# Fitting a minibinder to aminodeoxychorismate lyase

A tyrosine, able both to pack and to hydrogen-bond, stands out at our site on aminodeoxychorismate lyase from Clostridiales bacterium GWB2_37_7. A proline-rich loop and several helical hydrophobic residues complete the surface. All structures and binding changes here are computed, not measured in the lab.

Target sequence: MTLDQVVILASIIEREAKWDKDRKTISAVFHNRLKKNMKLESCATVQYLLKDQKPDLTYEDLKVDSPYNTYMYAGLPIGPISSPGAKSIEAALYPDDVDYLFFFVSKDGSHIFSRTYEEHLNAQNKLK

Starting 74-residue minibinder: SLRERYRRQFADARRLLAEAREIGDELLVRIAERILGFVEHLARIDGAGDVAEIVDEYRRVEGRRTLEELAANQ

Folding the sequences together gives this model.
């Protein structure tokens, strides 16, 4: 990873993570998706494009055509979406060694991770 | 607004740089300096040139202080 890529990835981790304990695992998901040429699909990158913060993004919001929108294009966005802190930079450099590809946010802001889409759906359904 | 966003990003990057220098983490200093470069550049092209100039001035002042500190250790 280049220095610029570390900054950009860390800026996404900074906006996704509420708790320090999740940063390295969130980073692992993004690293794994990049290796597999999967879209990152980070809501934080779409929120960055909006003038007003929204609690719930619409389907139209996810389709905004911008090189920042990770729902539209694979890879890192064209630039950072925040100024990341030291812990998010550490997580970008040193992700957990896990094979997770999916996560969602629980009510307390912590993240729940899964390896497959089926596991992801099952985990979401259990929290209903 | 974009100006408020870039001002916040600038403040956060300044804090990171100060922390990195205090602990002596040279890699983190370089990363913080790169973040400041992103903020200056993006603010300028996004029409927040006033913020970009403030960031540029901060970076020049910080560079001068570093040289002065090295000279003072003679």
């Amino acid at each position: 990873m280049t220095l610029d890529q570390v900054v950009i990835l860390a800026s996404i981790i900074e906006r996704e993570a509420k708790w320090d304990k999740d940063r390295k695992t969130i980073s692992a998901v993004f690293h794994n998706r990049l290796k597999k040429n999967m879209k990152l699909e980070s809501c934080a990158t779409v929120q960055y494009l909006l003038k007003d913060q929204k609690p719930d993004l619409t389907y139209e919001d996810l389709k905004v055509d911008s090189p920042y929108n990770t729902y539209m294009y694979a890879g890192l966005p064209i630039g950072p979406i925040s100024s990341p802190g030291a812990k998010s930079i550490e997580a970008a450099l040193y992700p957990d060694d896990v094979d997770y590809l999916f996560f969602f946010v629980s009510k307390d802001g912590s993240h729940i991770f899964s390896r497959t889409y089926e596991e992801h759906l099952n985990a979401q359904n259990k929290l209903k | 607004s974009l100006r408020e966003r870039y001002r916040r990003q600038f403040a956060d990057a300044r804090r990171l740089l100060a922390e990195a220098r205090e602990i002596g983490d040279e890699l983190l200093v370089r990363i913080a300096e790169r973040i400041l470069g992103f903020v200056e550049h993006l603010a300028r092209i996004d029409g927040a040139g006033d913020v970009a100039e403030i960031v540029d001035e901060y970076r020049r002042v910080e560079g001068r202080r570093t040289l002065e500190e090295l000279a003072a250790n003679q």

Binder helix 1 begins against that tyrosine, target Y48, and the target's S82, S83 and A86. Helix 2 covers the target's L3, D4, V7, P80, P84 and I89. Each round mutates the parent, the best binder so far.

## 1. F38L

Problem: Does F38L, in helix 2, make the binder stickier to the target?

Solution: No, it is predicted to be far less sticky. The parent's F38 rests against target D4, V7 and P80, whereas the variant cannot be placed reliably. Leucine is hydrophobic too, but probably lacks the reach and flat face needed here.

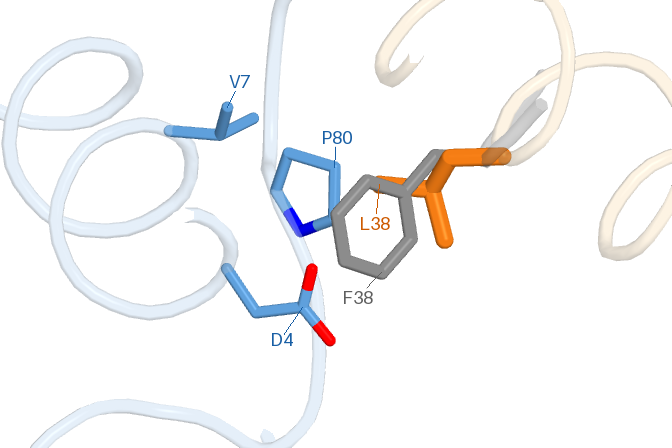
F38L is overlaid on the parent's pose by target D4, V7 and P80, with the old side chain gray, the new orange and target residues blue. Only one of the repeated predictions is pictured each time, with dashes for its possible hydrogen bonds; the discussion ignores those that don't recur across predictions.

## 2. I31E+F38Y

Problem: What is the expected binding outcome of I31E+F38Y, both in helix 2?

Solution: Probably greatly diminished binding, with no dependable pose. Glutamate puts a charge where I31 meets target I89, and tyrosine adds a hydroxyl to the ring against target V7 and P80. Either could be costly to bury.

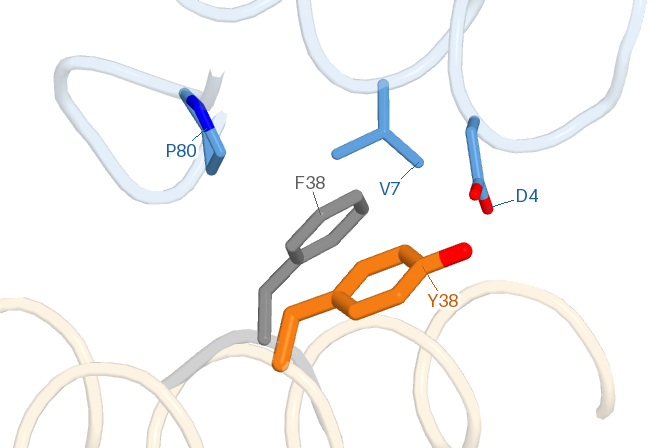
F38Y is overlaid on the parent's pose by target D4, V7 and P80.

## 3. Y6D+A13Y

Problem: Does Y6D+A13Y, in helix 1, do anything to binding at all?

Solution: Yes, it is predicted to weaken it severely, leaving the pose uncertain. Binder Y6 only grazes target Y48, and A13 only grazes target S83. Removing one ring may cost support, while adding another may crowd the loop.

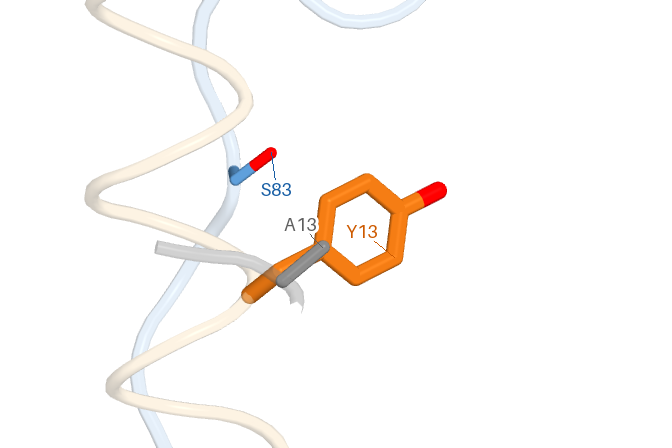
A13Y is overlaid on the parent's pose by target S83.

## 4. R30Y

Problem: Could R30Y, in helix 2, weaken the interaction?

Solution: Yes, it likely weakens it. R30 only brushes target L3, yet the tyrosine variant has no trustworthy pose. So light a contact does not explain the loss.

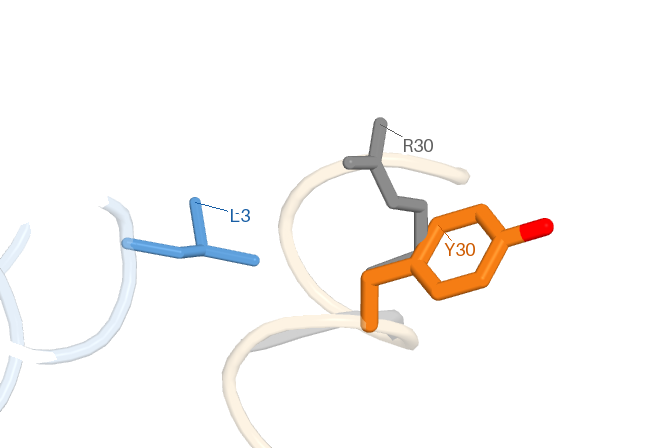
R30Y is shown with target L3.

## 5. D12H+R30Y

Problem: How should D12H+R30Y be ranked against the parent in binding?

Solution: Far below it, by prediction, and without a reliable pose. Binder D12, in helix 1, skims target S83. R30Y alone costs less, which suggests that the bulkier histidine adds a penalty.

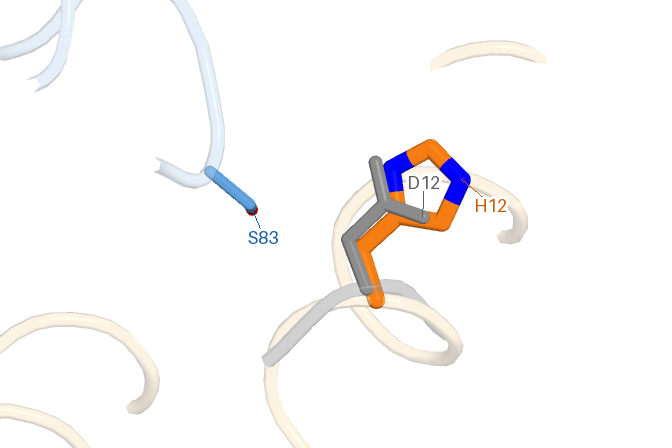
D12H is shown with target S83.

## 6. R34L

Problem: Does R34L, in helix 2, make the binder stickier?

Solution: No, much less sticky in the model, which finds no convincing placement. R34 lies along target L3 and V7 and forms a salt bridge with target D4. Leucine offers hydrophobic surface but cannot pair with that acid, a likely reason for the loss.

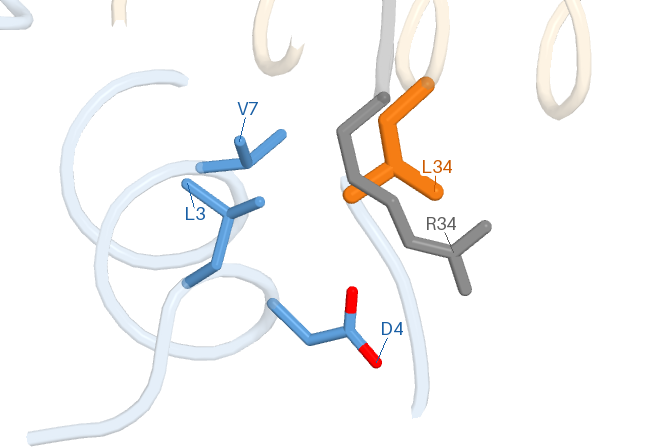
R34L is shown with target L3, D4 and V7.

## 7. D12E+F38N

Problem: What should we expect from D12E+F38N?

Solution: Probably much poorer binding, and the pose is unresolved. D12E lengthens an acid near target S83, while F38N puts a small amide in place of the ring covering target V7 and P80. Given round 1, we suspect the missing ring, though the pair cannot prove it.

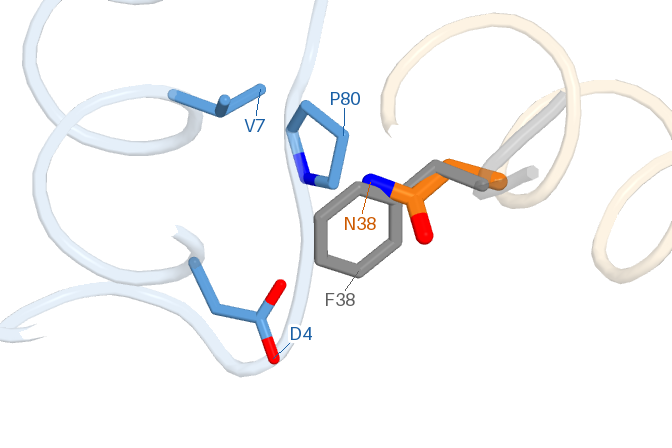
F38N is shown with target D4, V7 and P80.

## 8. R34F

Problem: Does R34F affect binding at all?

Solution: Yes, it is expected to weaken it sharply, with no settled pose. Like leucine, phenylalanine might cover target L3 and V7 but offers target D4 no charge. Both results point to the value of the salt bridge.

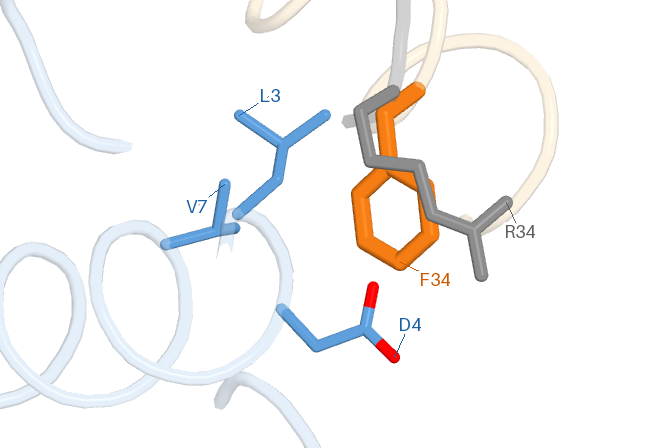
R34F is shown with target L3, D4 and V7.

## 9. Q9P

Problem: Could Q9P, in helix 1, weaken the interaction?

Solution: Yes, it likely weakens it greatly, and no credible pose emerges. Q9 leans on target S82, and its backbone hydrogen-bonds to target S83. Proline lacks a backbone NH and bends helices, so it may distort this arrangement.

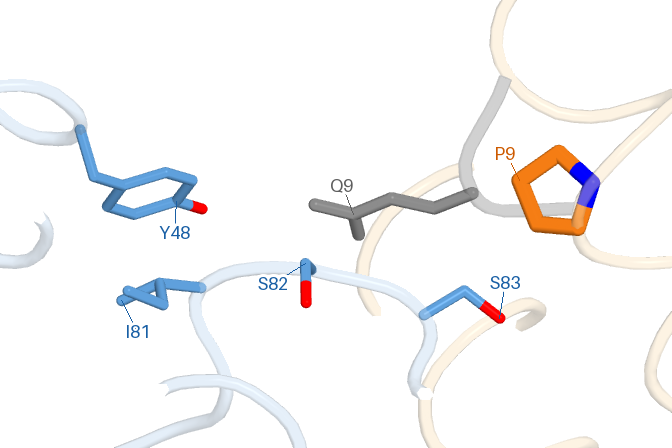
Q9P is shown with target Y48, I81, S82 and S83.

## 10. L42N

Problem: Where should L42N, in helix 2, rank against the parent?

Solution: Far above it in predicted binding, so it becomes the parent. Leucine lightly touches target Y68 and P80; asparagine does likewise and also grazes target Y48. Elsewhere, binder Y6 gains a hydrogen bond to target Y48, and binder L16 settles against target I89. The small polar residue may let the helices seat better, since its own contacts hardly explain the gain.

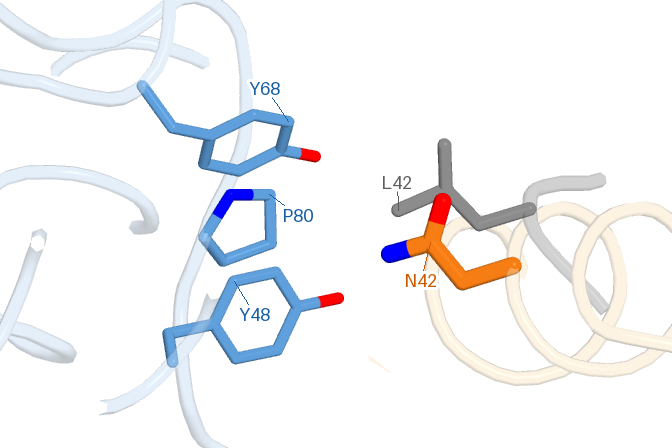
L42N is shown with target Y48, Y68 and P80.

## 11. L27I+R30H

Problem: Does L27I+R30H, in helix 2, make the binder stickier?

Solution: No, it is modelled as far less sticky. L27's faint contacts with target L3 and L93 vanish, as does R30's with target L3. Binder R34 also leaves target V7, although binder R5 gains a hydrogen bond to the backbone of target L50. The new side chains may seat this end of the helix poorly.

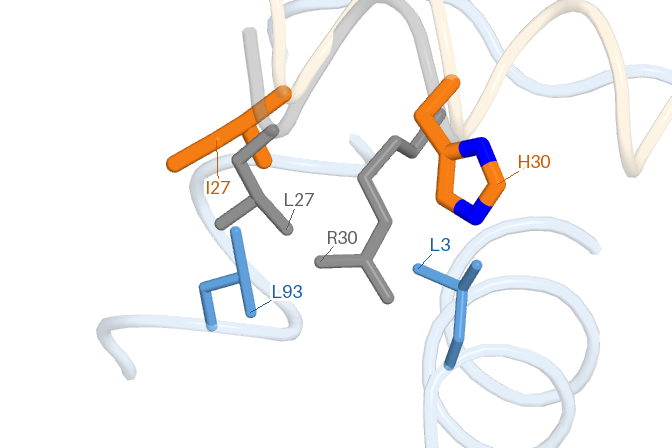
L27I+R30H is shown with target L3 and L93.

## 12. Y6K+L28Y

Problem: What is the expected outcome of Y6K+L28Y?

Solution: Probably a steep drop in binding, with the pose in doubt. Y6K removes the hydroxyl bonded to target Y48. L28Y, in helix 2, puts a larger ring where leucine fits against target I89. A lost bond, crowding or both could be responsible.

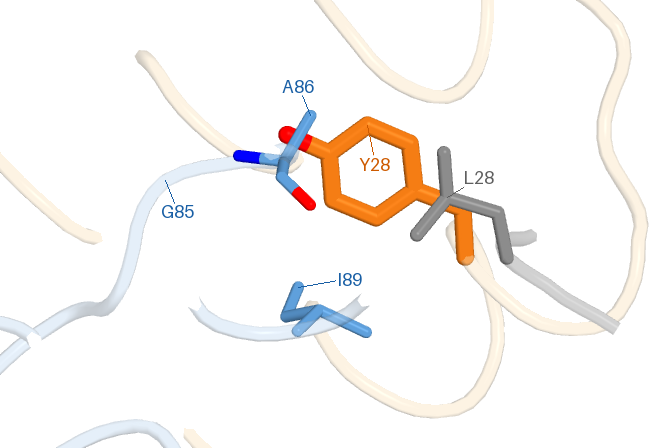
L28Y is shown with target G85, A86 and I89.

## 13. Q9E+I35A

Problem: Does Q9E+I35A do anything to binding?

Solution: Yes, it is predicted to strengthen it, and both mutations carry forward. E9 keeps its contact with target S82 and backbone bond to target S83, but no longer packs against the latter. In helix 2, I35 covers target V7, S83 and P84, whereas alanine only skims V7.

Binder F38 now reaches target I8, while binder I31 loses packing with target L3, and R34 with target D4 and V7. The helix may have shifted favorably, but we cannot credit either mutation alone.

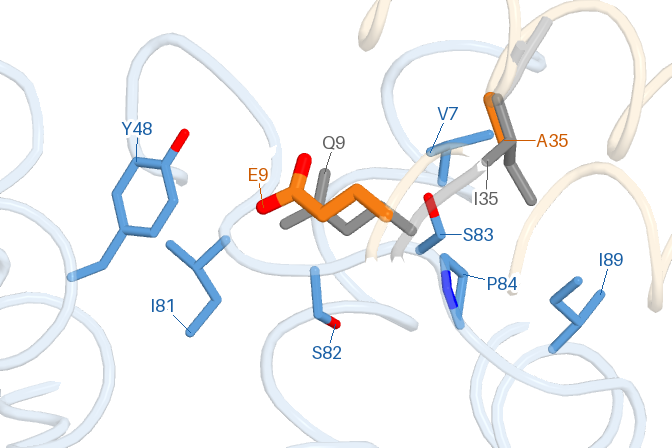
Q9E+I35A is shown with target V7, Y48, I81, S82, S83, P84 and I89.

## 14. R30M+F38L

Problem: Could R30M+F38L weaken the interaction?

Solution: Yes, very substantially in the prediction, which yields no firm pose. In this parent, R30 rests on target L3 and F38 spans target D4, V7, I8 and P80. Round 1 suggests that losing the ring is enough, leaving methionine's effect unknown.

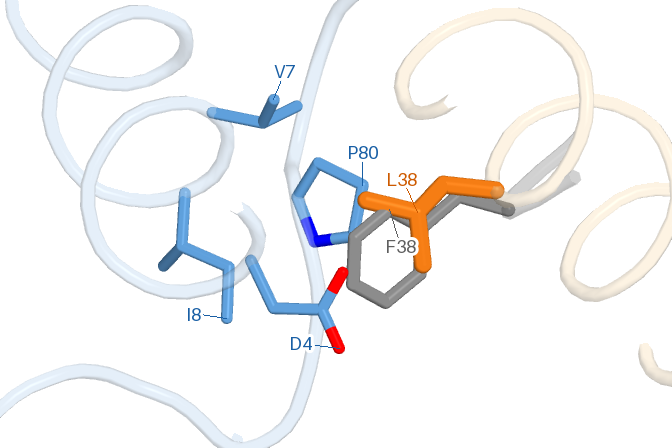
F38L is shown with target D4, V7, I8 and P80.

## 15. E9W+E53D

Problem: How should E9W+E53D rank against the parent?

Solution: Above it in predicted binding, making it the new parent. Tryptophan keeps the backbone bond to target S83 and extends the packing from target S82 alone to Y48, P80, I81 and S83 as well. Binder I31 gains target V6, A35 closes on target V7, and N42 hydrogen-bonds to target Y48. Position 53, in helix 3, makes no lasting contact before or after, so the broad indole is the likelier cause, though it is not tested alone.

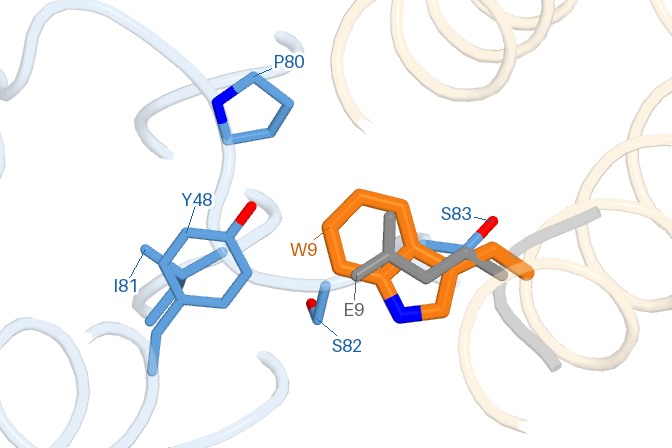
E9W is shown with target Y48, P80, I81, S82 and S83.

## 16. A35L

Problem: Does A35L make the binder stickier?

Solution: No, it is predicted to be about equally sticky, and the parent stays. Leucine keeps alanine's contact with target V7 and adds target S83 and P84. However, binder I31 leaves target V6, and binder D46 loses a hydrogen bond to target Y48. The gains and losses may cancel.

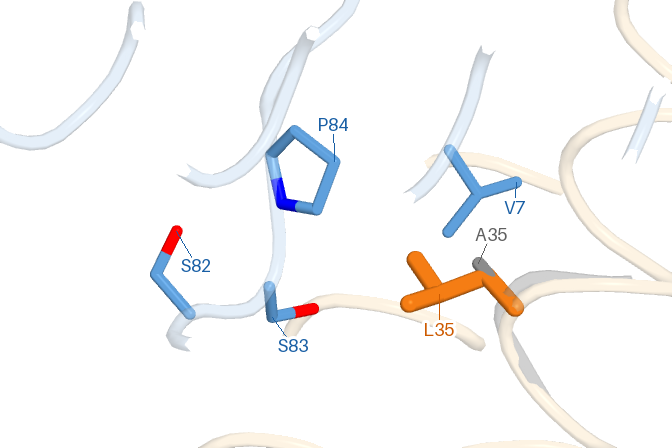
A35L is shown with target V7, S82, S83 and P84.

## 17. Y6Q+E19D

Problem: What binding outcome do we expect from Y6Q+E19D, both in helix 1?

Solution: Probably diminished binding. Q6 does not keep tyrosine's hydrogen bond to target Y48, and D19 loses glutamate's light touch on target A86. Binder N42 and D46 also release target Y48, and N42 loses its bond to the backbone of target P80. Binder L27 gains target L93, apparently too little to offset the broken polar network.

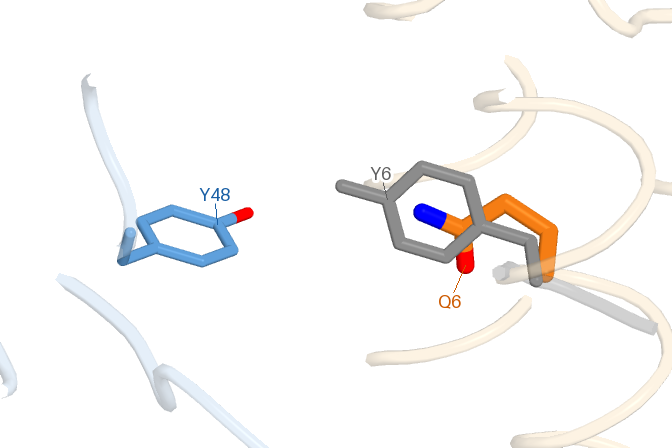
Y6Q is shown with target Y48.

## 18. R30L+I45V

Problem: Does R30L+I45V, in helix 2, change binding at all?

Solution: Not really; it is predicted to be neutral, so we keep the parent. L30 touches target L3 more lightly than arginine does, and position 45 has no regular target contact either way. Binder D46 loses its bond to target Y48. Neither that bond nor a charge at 30 seems essential here.

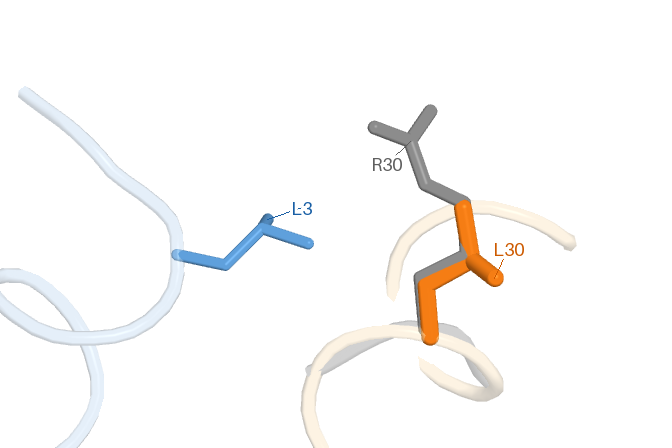
R30L is shown with target L3.

## 19. F10Y+D12N

Problem: Could F10Y+D12N, in helix 1, weaken the interaction?

Solution: Yes, it likely weakens it a great deal. Neither ring at 10 holds a target contact, and N12 grazes target S83 just as aspartate does. Binder A13 gains a backbone hydrogen bond to target S83, while F38 loses target I8. These modest changes leave the large drop unexplained.

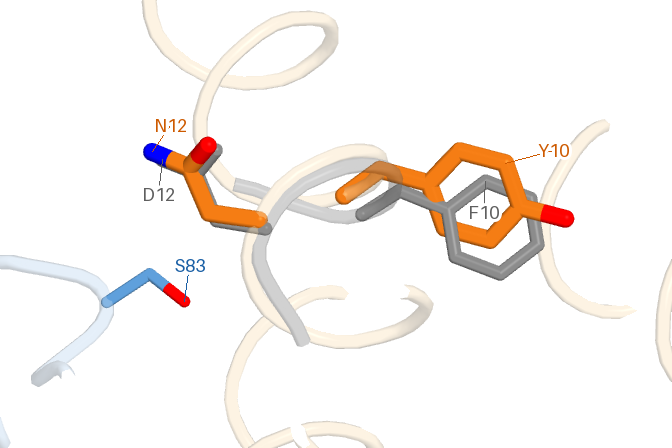
F10Y+D12N is shown with target S83.

## What the target wants

The best design comes from round 15 and carries Q9W+I35A+L42N+E53D. Its predicted binding is far better than the starting binder's, and its interface is modelled with confidence.

Final sequence: SLRERYRRWFADARRLLAEAREIGDELLVRIAERALGFVEHNARIDGAGDVADIVDEYRRVEGRRTLEELAANQ

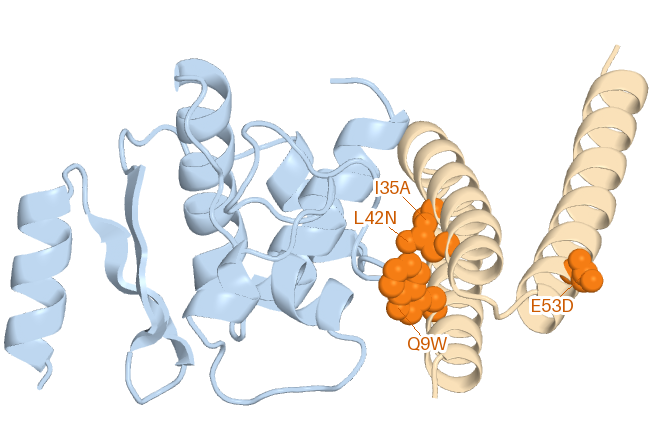
The final complex shows the target in pale blue, the binder in pale orange and side chains that differ from the start as orange spheres.

The predictions favor broad rings at two binder positions: W9 across target Y48 and the P80–S83 loop, and F38 over target D4, V7, I8 and P80. They favor R34 to pair with target D4, and hydrogen-bonding partners for target Y48, especially binder Y6 and N42. Binder D46 joins that network and forms a salt bridge with target K51, while binder R5 packs on target Y48 despite the nearby like charge of K51.

Aliphatic L16, L28 and I31 on the binder cover target I89. Position 35 accepts alanine or leucine, and position 30 tolerates leucine, at least alongside I45V.

The predictions argue against proline at 9, leucine at 38, hydrophobic replacements for R34 and tyrosine at 30. Replacing Y6 or D12 also fares poorly every time, though always alongside another mutation.